Researcher: A tyrosine projects from a helix of the target, one turn beyond a pair of glycines, and our minibinder is modelled against that patch. The target is a PadR-like family transcriptional regulator from Micrococcaceae.

Target sequence: MTCLSSVLDYIGMSDPSDASDAGLPESQWPSDWLRAALGLAALKALSAGPSYGYAMIGELADAGLGQVKGGTLYPLLNRFEKAGLIATEWGPGDGGPGRKYFSLTAAGRSFLKEQSRDWARFAATVTDYLAPEGTLQP

Starting binder: GPFTREDMRRALRLYMRSQGRSDASGPIAALDDALREARSVEDFAERFFARLEDALRAQGFTPEEIDGALSYMSLLEPYMPDVWEGR

This is the structural model for those sequences.
Amino acid sequence: MTCLSSVLDYIGMSDPSDASDAGLPESQWPSDWLRAALGLAALKALSAGPSYGYAMIGELADAGLGQVKGGTLYPLLNRFEKAGLIATEWGPGDGGPGRKYFSLTAAGRSFLKEQSRDWARFAATVTDYLAPEGTLQP
Amino acid sequence: GPFTREDMRRALRLYMRSQGRSDASGPIAALDDALREARSVEDFAERFFARLEDALRAQGFTPEEIDGALSYMSLLEPYMPDVWEGR
Repeated sequence: MTCLSSVLDYIGMSDPSDASDAGLPESQWPSDWLRAALGLAALKALSAGPSYGYAMIGELADAGLGQVKGGTLYPLLNRFEKAGLIATEWGPGDGGPGRKYFSLTAAGRSFLKEQSRDWARFAATVTDYLAPEGTLQP
Repeated sequence: GPFTREDMRRALRLYMRSQGRSDASGPIAALDDALREARSVEDFAERFFARLEDALRAQGFTPEEIDGALSYMSLLEPYMPDVWEGR
């Protein structure tokens, strides 16, 4: 669990004490939960191939994570780039000067895979602990 | 030389002009407010992008146009330390 703690500290995924609600969406979920998941969700949005900020925002909204602002997403993506988890490329825009595209690096794919597995184990652990008292396993 | 705060203001004016807008006061206020409020270069960048998005929305930019603007301004991310330190 802790082998990537320094990277998580760098990209802000494991430090809730410095977290701000600025830029987090209005959603059905508590902002602390969204803050904990946002980095992984952003990387997941790149798992099917290169994408850009507006498309990623739409995908996260469709997944039920609320409407993340570009002003929150772009600085997060820049931190991922500095950490070597994503790469960027400038490409064609819709009539404008261009658009920044993002893609996972090999390190980013490995990080997403490992952290998604750890998140699933954590979520199952919490869910199991919080379950109503039942004496039999389902 | 180093990328100054006035270079950033100039970049914002040029960008707005390229989008058919002569008024860059909103984006420039976004920059100046972020510089005033921020506690670190990382905090400055986050505040600036958030305030810039709000300023562009207030000027009637569509979500697609806002994304293009933030994409373009992210090209200046490497210069954010210079802009921050030139305070």

Modeller: All structures and effects here come from computation, not from experiment. That tyrosine is target Tyr74, and the glycines are Gly70 and Gly71. Around them lie the target's basic Lys69, Arg79, Arg99 and Lys100, facing binder helices 3 and 4. Substitutions are always in the binder, and each mutant is built on and compared with the incumbent, the best design so far.

Researcher: What does Ala50Leu+Asp54Met do? On helix 3, Ala50 grazes target Gly71 and Asp54 forms a salt bridge with target Lys69.

Modeller: Predicted affinity is about the same, so the start remains the incumbent. Met54 loses the bridge, while Leu50 rests against target Gly23, Lys69 and Gly71, and binder Glu53 and Ile66 gain contacts with target Tyr54. Gains and losses may cancel.

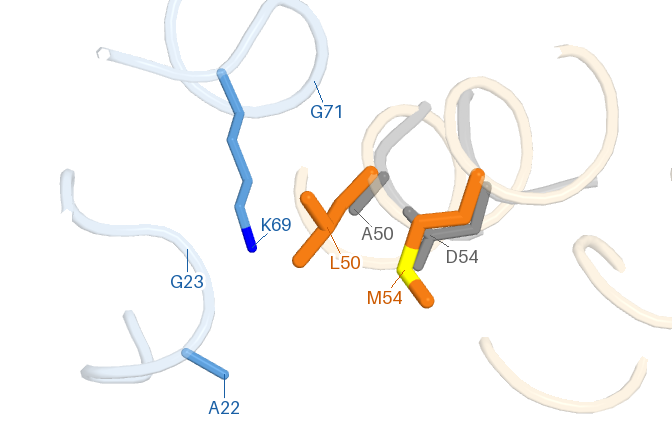
Ala50Leu+Asp54Met, with old side chains gray, new ones orange, and target Ala22, Gly23, Lys69 and Gly71 blue. Each close-up shows one of several predicted models, with close polar atoms joined by dashes; some don't hold up in repeat predictions, and the text doesn't count them.

Researcher: And Glu53Asp+Asp67Asn? Glu53, on helix 3, hydrogen-bonds to the backbone of the target's glycine pair. Asp67, on helix 4, hydrogen-bonds to target Tyr74 and the Tyr54 backbone, and pairs with Arg99.

Modeller: This is a poorer predicted binder. It cannot be placed reliably on the target, so no contacts show which substitution is responsible.

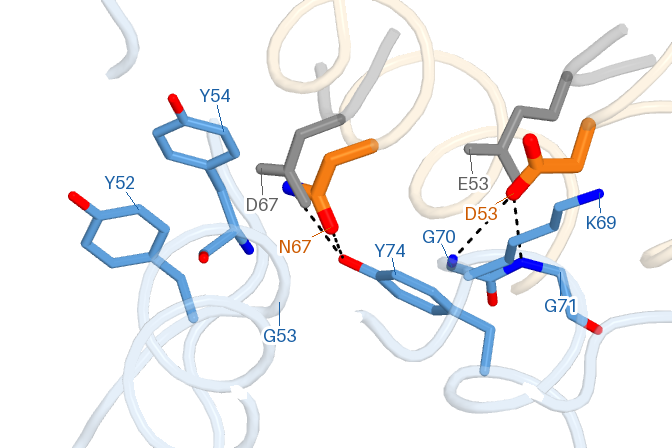
Glu53Asp+Asp67Asn with target Tyr54, Gly70, Gly71 and Tyr74.

Researcher: Glu46Lys+Asp54Lys reverses two charges on helix 3. Glu46 touches target Pro75 and pairs with Arg79, while Asp54 pairs with target Lys69.

Modeller: That is expected to hurt. No dependable pose emerges, plausibly because both lysines would face positive target residues.

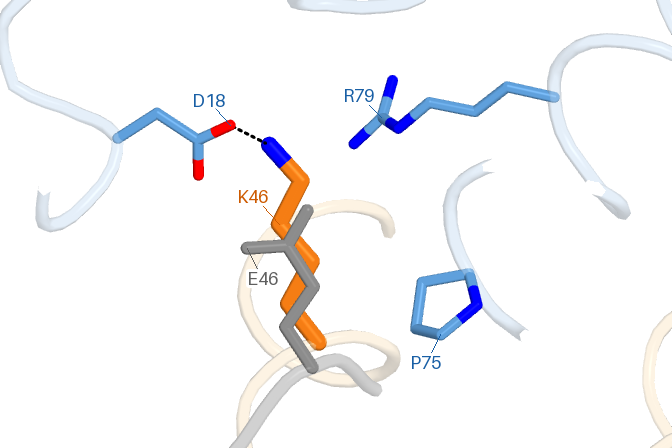
Glu46Lys with target Asp18, Pro75 and Arg79.

Researcher: What about Glu77Arg, where helix 4 leans on target Asn78?

Modeller: Predicted affinity falls, and the binding geometry is uncertain. An arginine may be unwelcome near the target's Arg79 and Lys82.

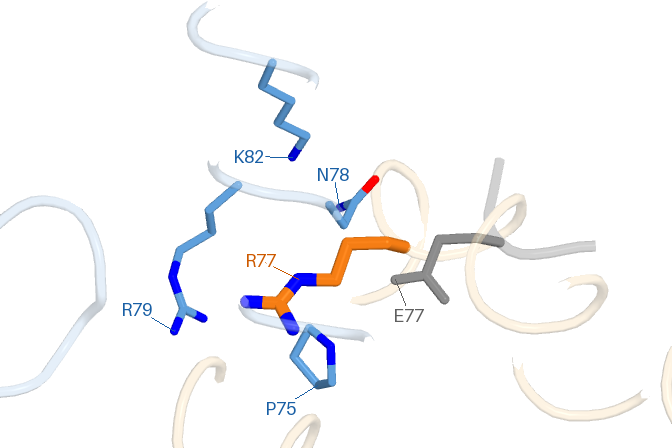
Glu77Arg with target Pro75, Asn78, Arg79 and Lys82.

Researcher: How does Glu53Asp fare alone, at the contact with the target's glycine pair?

Modeller: It is expected to enhance affinity greatly and becomes the incumbent. Asp53 keeps the backbone hydrogen bonds and nestles against target Gly71, while binder Glu64 gains contact with target Arg99. Backbone amides at the start of a helix welcome a carboxylate, and the shorter side chain probably presents one more snugly. This also implicates Asp67Asn in the earlier pair.

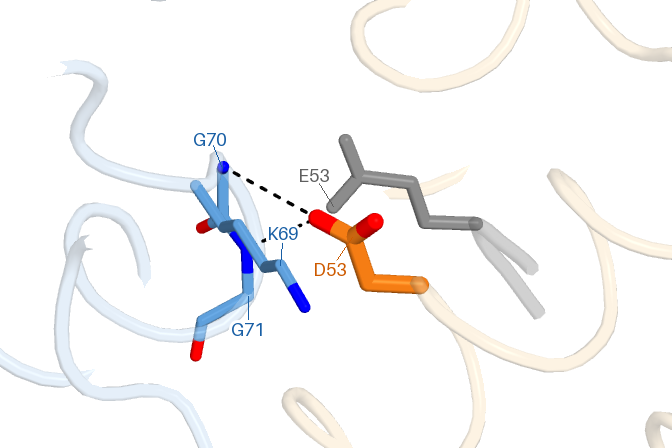
Glu53Asp with target Lys69, Gly70 and Gly71.

Researcher: Consider Ala45Thr+Asp67Glu. Ala45, on helix 3, brushes target Pro75, and Asp67 is tucked among target Gly53, Tyr54 and Tyr74.

Modeller: Predicted affinity falls sharply, with no trustworthy pose. Glutamate keeps the charge but may be too long for the aspartate's hydrogen bonds, though the threonine could contribute.

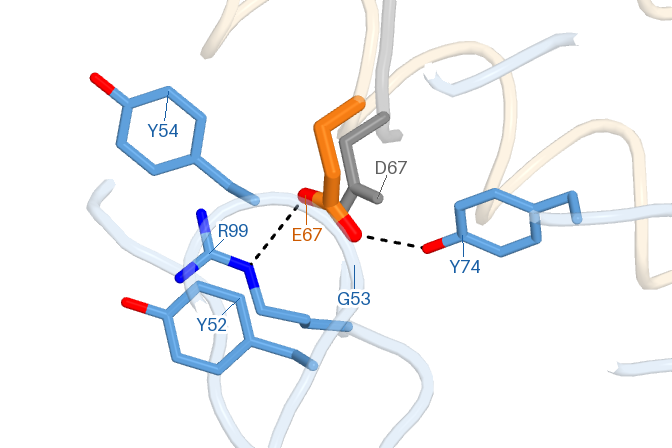
Asp67Glu with target Gly53, Tyr54, Tyr74 and Arg99.

Researcher: And Ala50Val+Asp54Glu, at the light contact with target Gly71 and the bridge to Lys69?

Modeller: The pair is expected to reduce affinity. The binder shifts, Val50 only skims the target, and Glu54 loses the bridge. Binder Arg57 also approaches the like-charged target Lys69, so repulsion may add to the cost.

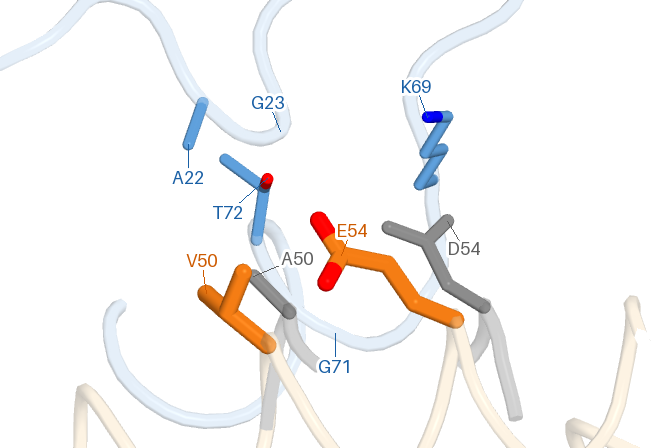
Ala50Val+Asp54Glu with target Ala22, Lys69, Gly71 and Thr72.

Researcher: What of Asp53Lys+Tyr72Trp? Asp53 holds the target's glycine pair, and binder Tyr72, on helix 4, just reaches target Trp90.

Modeller: It is a far poorer predicted binder, without a reliable placement. Lysine's side chain cannot accept hydrogen bonds from those backbone amides, a likely cause, although the tryptophan's effect is not separated.

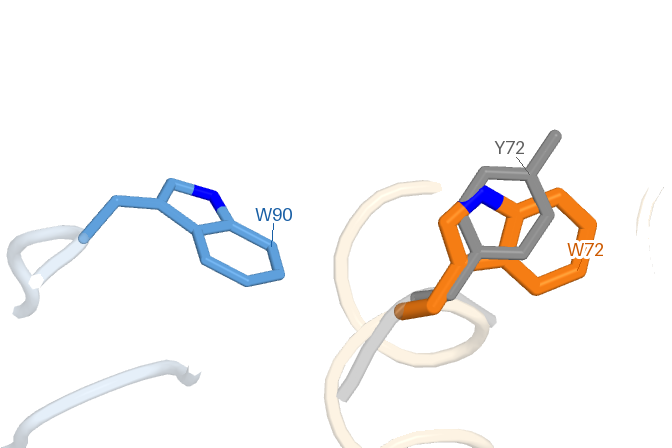
Tyr72Trp near target Trp90, with the mutant laid onto the earlier design's pose.

Researcher: Glu46Asp+Arg57Glu alters helix 3, where Glu46 pairs with target Arg79 and Arg57 grazes target Lys69. What happens?

Modeller: Predicted affinity rises, and both substitutions are carried forward. Asp46 keeps its bridge, and Glu57 forms one with target Lys69. Replacing a like charge with an opposite one probably helps, as may the shorter acid, but their shares are unknown.

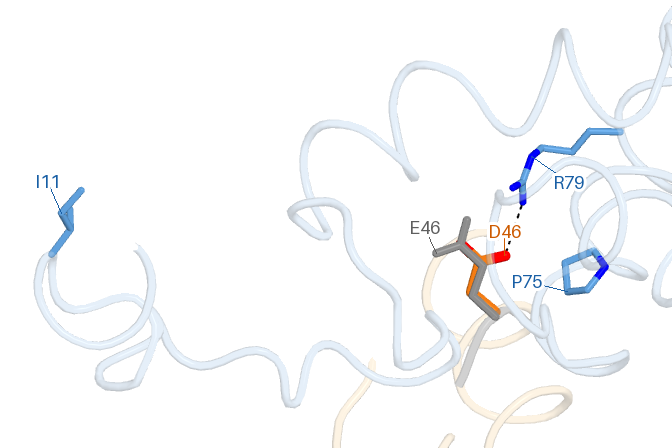
Glu46Asp with target Ile11, Pro75 and Arg79.

Researcher: How about Ser74Ala+Glu77Gln on helix 4? Ser74 hydrogen-bonds to target Lys100, and Glu77 lies against target Asn78.

Modeller: This mutant is expected to hurt. Gln77 retains its contact, but Ala74 has no hydroxyl for the hydrogen bond. That loss, or the removal of a negative charge near a basic surface, could explain it.

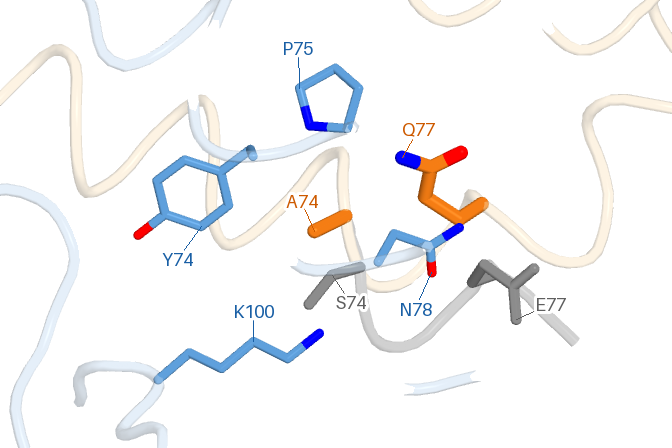
Ser74Ala+Glu77Gln with target Tyr74, Pro75, Asn78 and Lys100.

Researcher: And Asp54Glu+Trp84Leu? Asp54 bridges to target Lys69, while Trp84, on helix 4, has no lasting target contact.

Modeller: Predicted affinity hardly moves, and the incumbent stays. Neither new residue holds the target. The lost bridge seems dispensable here, perhaps because binder Glu57 also pairs with that lysine.

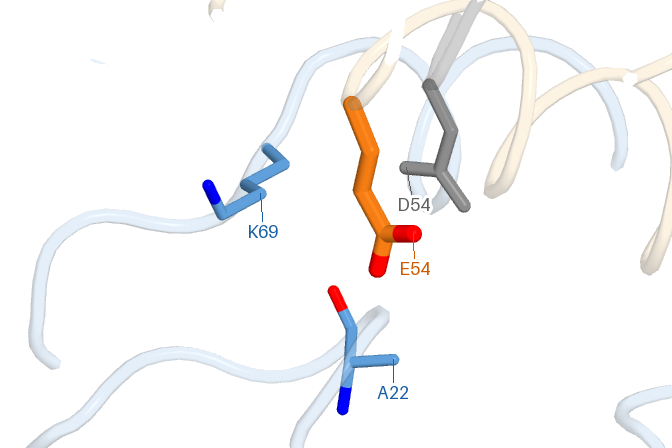
Asp54Glu with target Ala22 and Lys69.

Researcher: Take Glu64Asn+Leu70Phe, on helix 4. In the incumbent, Glu64 meets target Tyr54 and pairs with Arg99, and Leu70 covers target Gly70 and Tyr74.

Modeller: It is a comparable predicted binder and is not kept. Asn64 trades the salt bridge for hydrogen bonds to target Asp94 and Arg99, and Phe70 also reaches target Gly71. These look like roughly equivalent ways to occupy the surface.

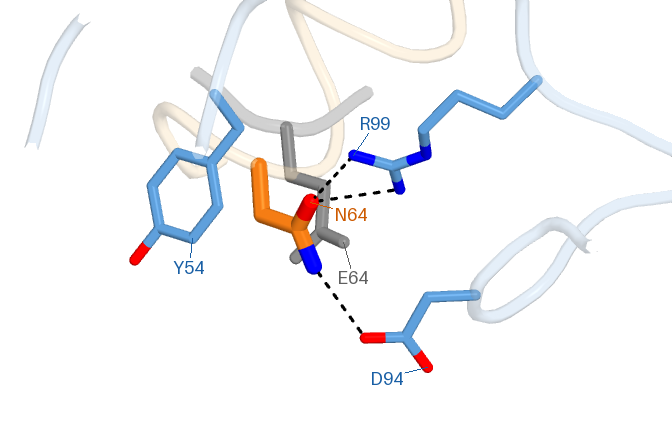
Glu64Asn with target Tyr54, Asp94 and Arg99.

Researcher: What does Ala45Lys+Ser71Ala do? Ala45 skims target Pro75, and Ser71, on helix 4, now sits against target Tyr74 and Lys100.

Modeller: The pair is expected to help and joins the incumbent. Ala71 keeps those contacts, while Lys45 lies near the like-charged target Lys82. Binder Glu42 gains a backbone hydrogen bond to target Arg79, and binder Ser74 switches its hydrogen bond from target Lys100 to Asn78. Shedding a hydroxyl at a packed position may be favorable, but neither substitution is isolated.

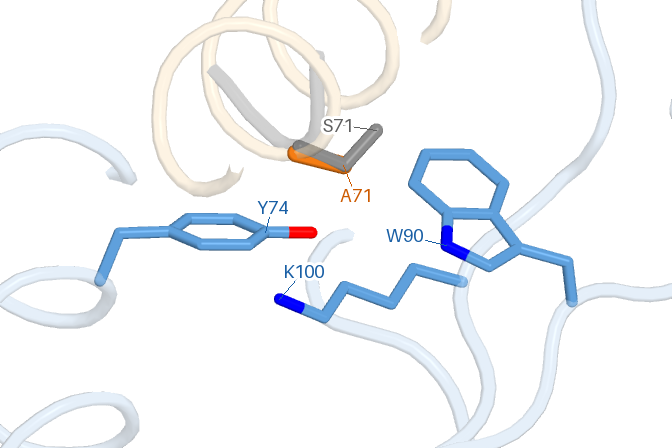
Ser71Ala with target Tyr74, Trp90 and Lys100.

Researcher: And Asp67Phe alone, replacing the acid that hydrogen-bonds to target Tyr74 and the Tyr54 backbone?

Modeller: Predicted affinity falls steeply. The ring spreads over more of the target, reaching Ile57, Gly70 and Leu73, but the hydrogen bonds vanish. Extra hydrophobic contact apparently cannot replace them. Together with the asparagine and glutamate mutants, this suggests that both charge and length matter here.

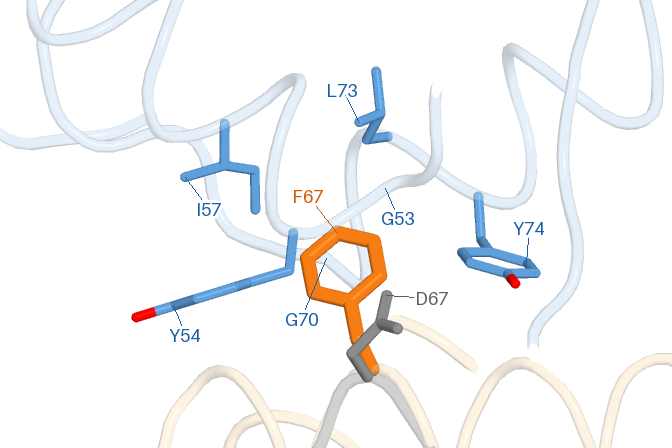
Asp67Phe with target Tyr54, Ile57, Leu73 and Tyr74, the old binder laid onto the new pose.

Researcher: What about Asp46Glu+Gly68Ala? Asp46 pairs with target Arg79, and Gly68, on helix 4, has no stable target partner.

Modeller: That gives a poorer predicted binder. Glu46 keeps the bridge and Ala68 gains no contact, but binder Glu42 loses its backbone hydrogen bond to target Arg79. The longer acid may hold that arginine less suitably, though the alanine cannot be excluded.

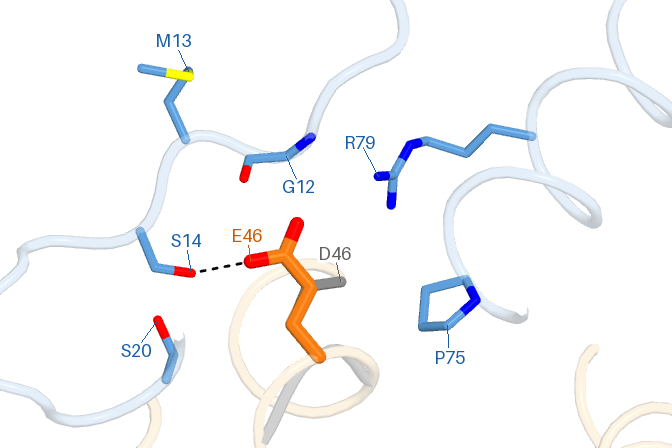
Asp46Glu with target Pro75 and Arg79, the old binder overlaid on the new pose.

Researcher: Ile66Val+Trp84Phe trims two helix 4 residues that lack persistent target contacts. How does it compare?

Modeller: Expected affinity is essentially unchanged, so neither is retained. Both new side chains stay off the target, and a salt bridge appearing between binder Arg47 and target Asp18 brings no evident benefit.

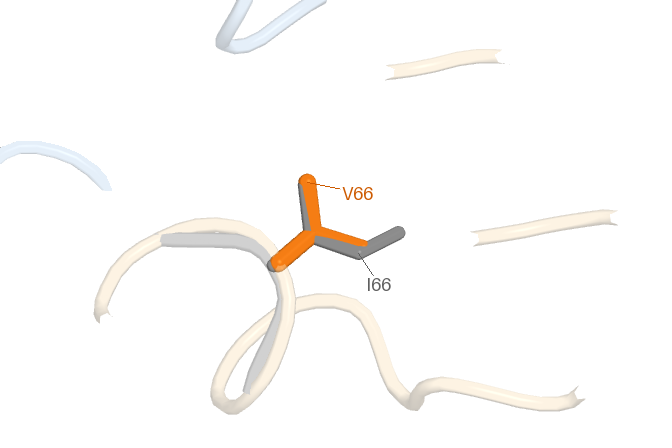
Ile66Val, the old binder laid onto the new pose, with no target residue near enough to draw.

Researcher: And Glu42Asp+Phe49Ile, on helix 3? Glu42 holds target Arg79 by backbone and side chain, and Phe49 lies across target Gly71, Tyr74 and Pro75.

Modeller: These are expected to reduce affinity. Asp42 pairs with target Lys82 instead, Ile49 no longer reaches target Tyr74, and helix 4 loses its contacts with target Asn78. Either the missing ring or the released arginine could be responsible.

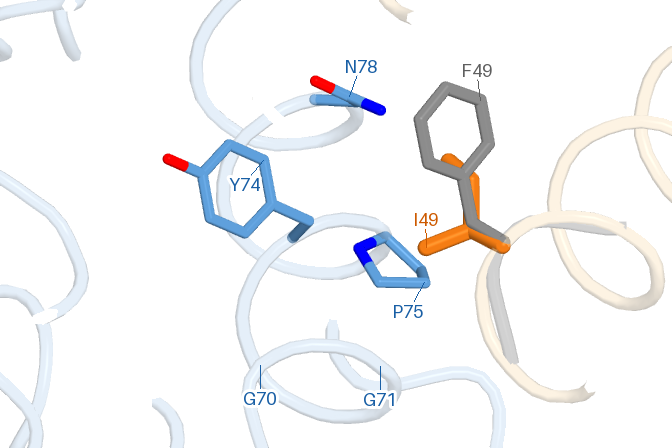
Phe49Ile with target Gly71, Tyr74, Pro75 and Asn78, the old binder overlaid on the new pose.

Researcher: What of Arg13Glu+Asp54Glu? Arg13, on helix 1, does not engage the target, and Asp54 pairs with target Lys69.

Modeller: Predicted affinity holds about level, and the incumbent stands. Neither glutamate makes a lasting target contact, again suggesting that this bridge can be spared.

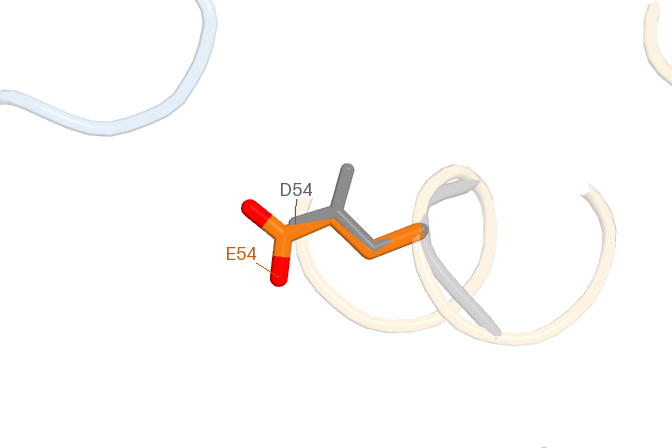
Asp54Glu, the old binder laid onto the new pose, with no target residue close enough to show.

Researcher: How does Ser74Val+Leu75Phe fare? On helix 4, Ser74 hydrogen-bonds to target Asn78 and Leu75 rests on target Trp90.

Modeller: It is expected to hurt badly. Val74 touches target Tyr74 and Asn78 without a hydrogen bond, and Phe75 loses hold of target Trp90. Both losses may loosen this stretch of the helix.

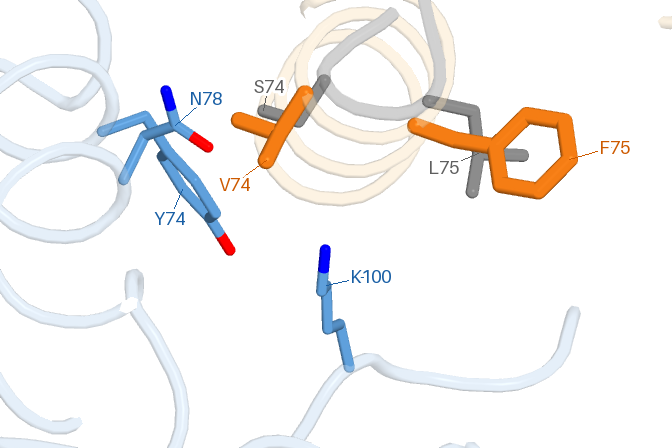
Ser74Val+Leu75Phe with target Tyr74, Asn78 and Lys100, the old binder overlaid on the new pose.

Researcher: Which design is best overall?

Modeller: The one carrying Ala45Lys+Glu46Asp+Glu53Asp+Arg57Glu+Ser71Ala, a far better predicted binder than the start, with a confidently modelled interface.

Its sequence: GPFTREDMRRALRLYMRSQGRSDASGPIAALDDALREARSVEDFKDRFFARLDDALEAQGFTPEEIDGALAYMSLLEPYMPDVWEGR

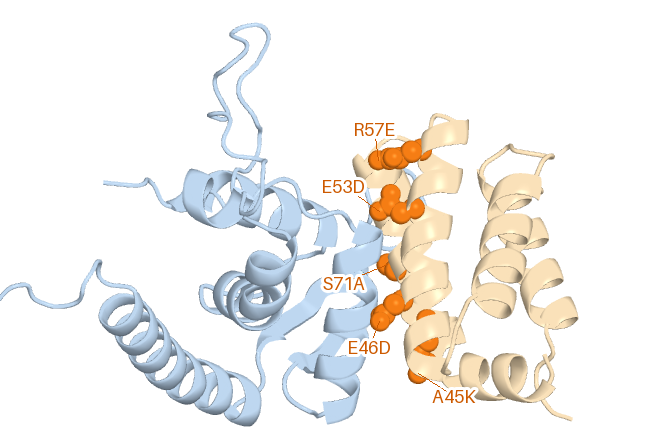
The whole final complex, target pale blue and binder pale orange, with side chains that differ from the start as orange spheres.

Researcher: So what does this target want from a binder?

Modeller: Above all, the predictions favor aspartate at binder positions 53 and 67, where short acids hydrogen-bond to the target backbone. Single substitutions support both. They also favor acids facing the basic rim: binder Glu42 and Asp46 at target Arg79, and binder Glu57 at target Lys69.

Between these polar anchors, the preferred design sets Phe49, Leu70 and a small Ala71 around target Tyr74, with Leu75 on target Trp90 and a hydrogen-bonding serine at binder position 74. The rim and packing choices rest on paired substitutions, so they are less certain individually. Binder positions 54, 64 and 70 tolerate some change, as do 13, 66 and 84 outside the interface.

The predictions argue against positive residues at binder positions 46, 53 and 77, against lengthening the anchoring aspartates, and against trading their hydrogen bonds for hydrophobic bulk.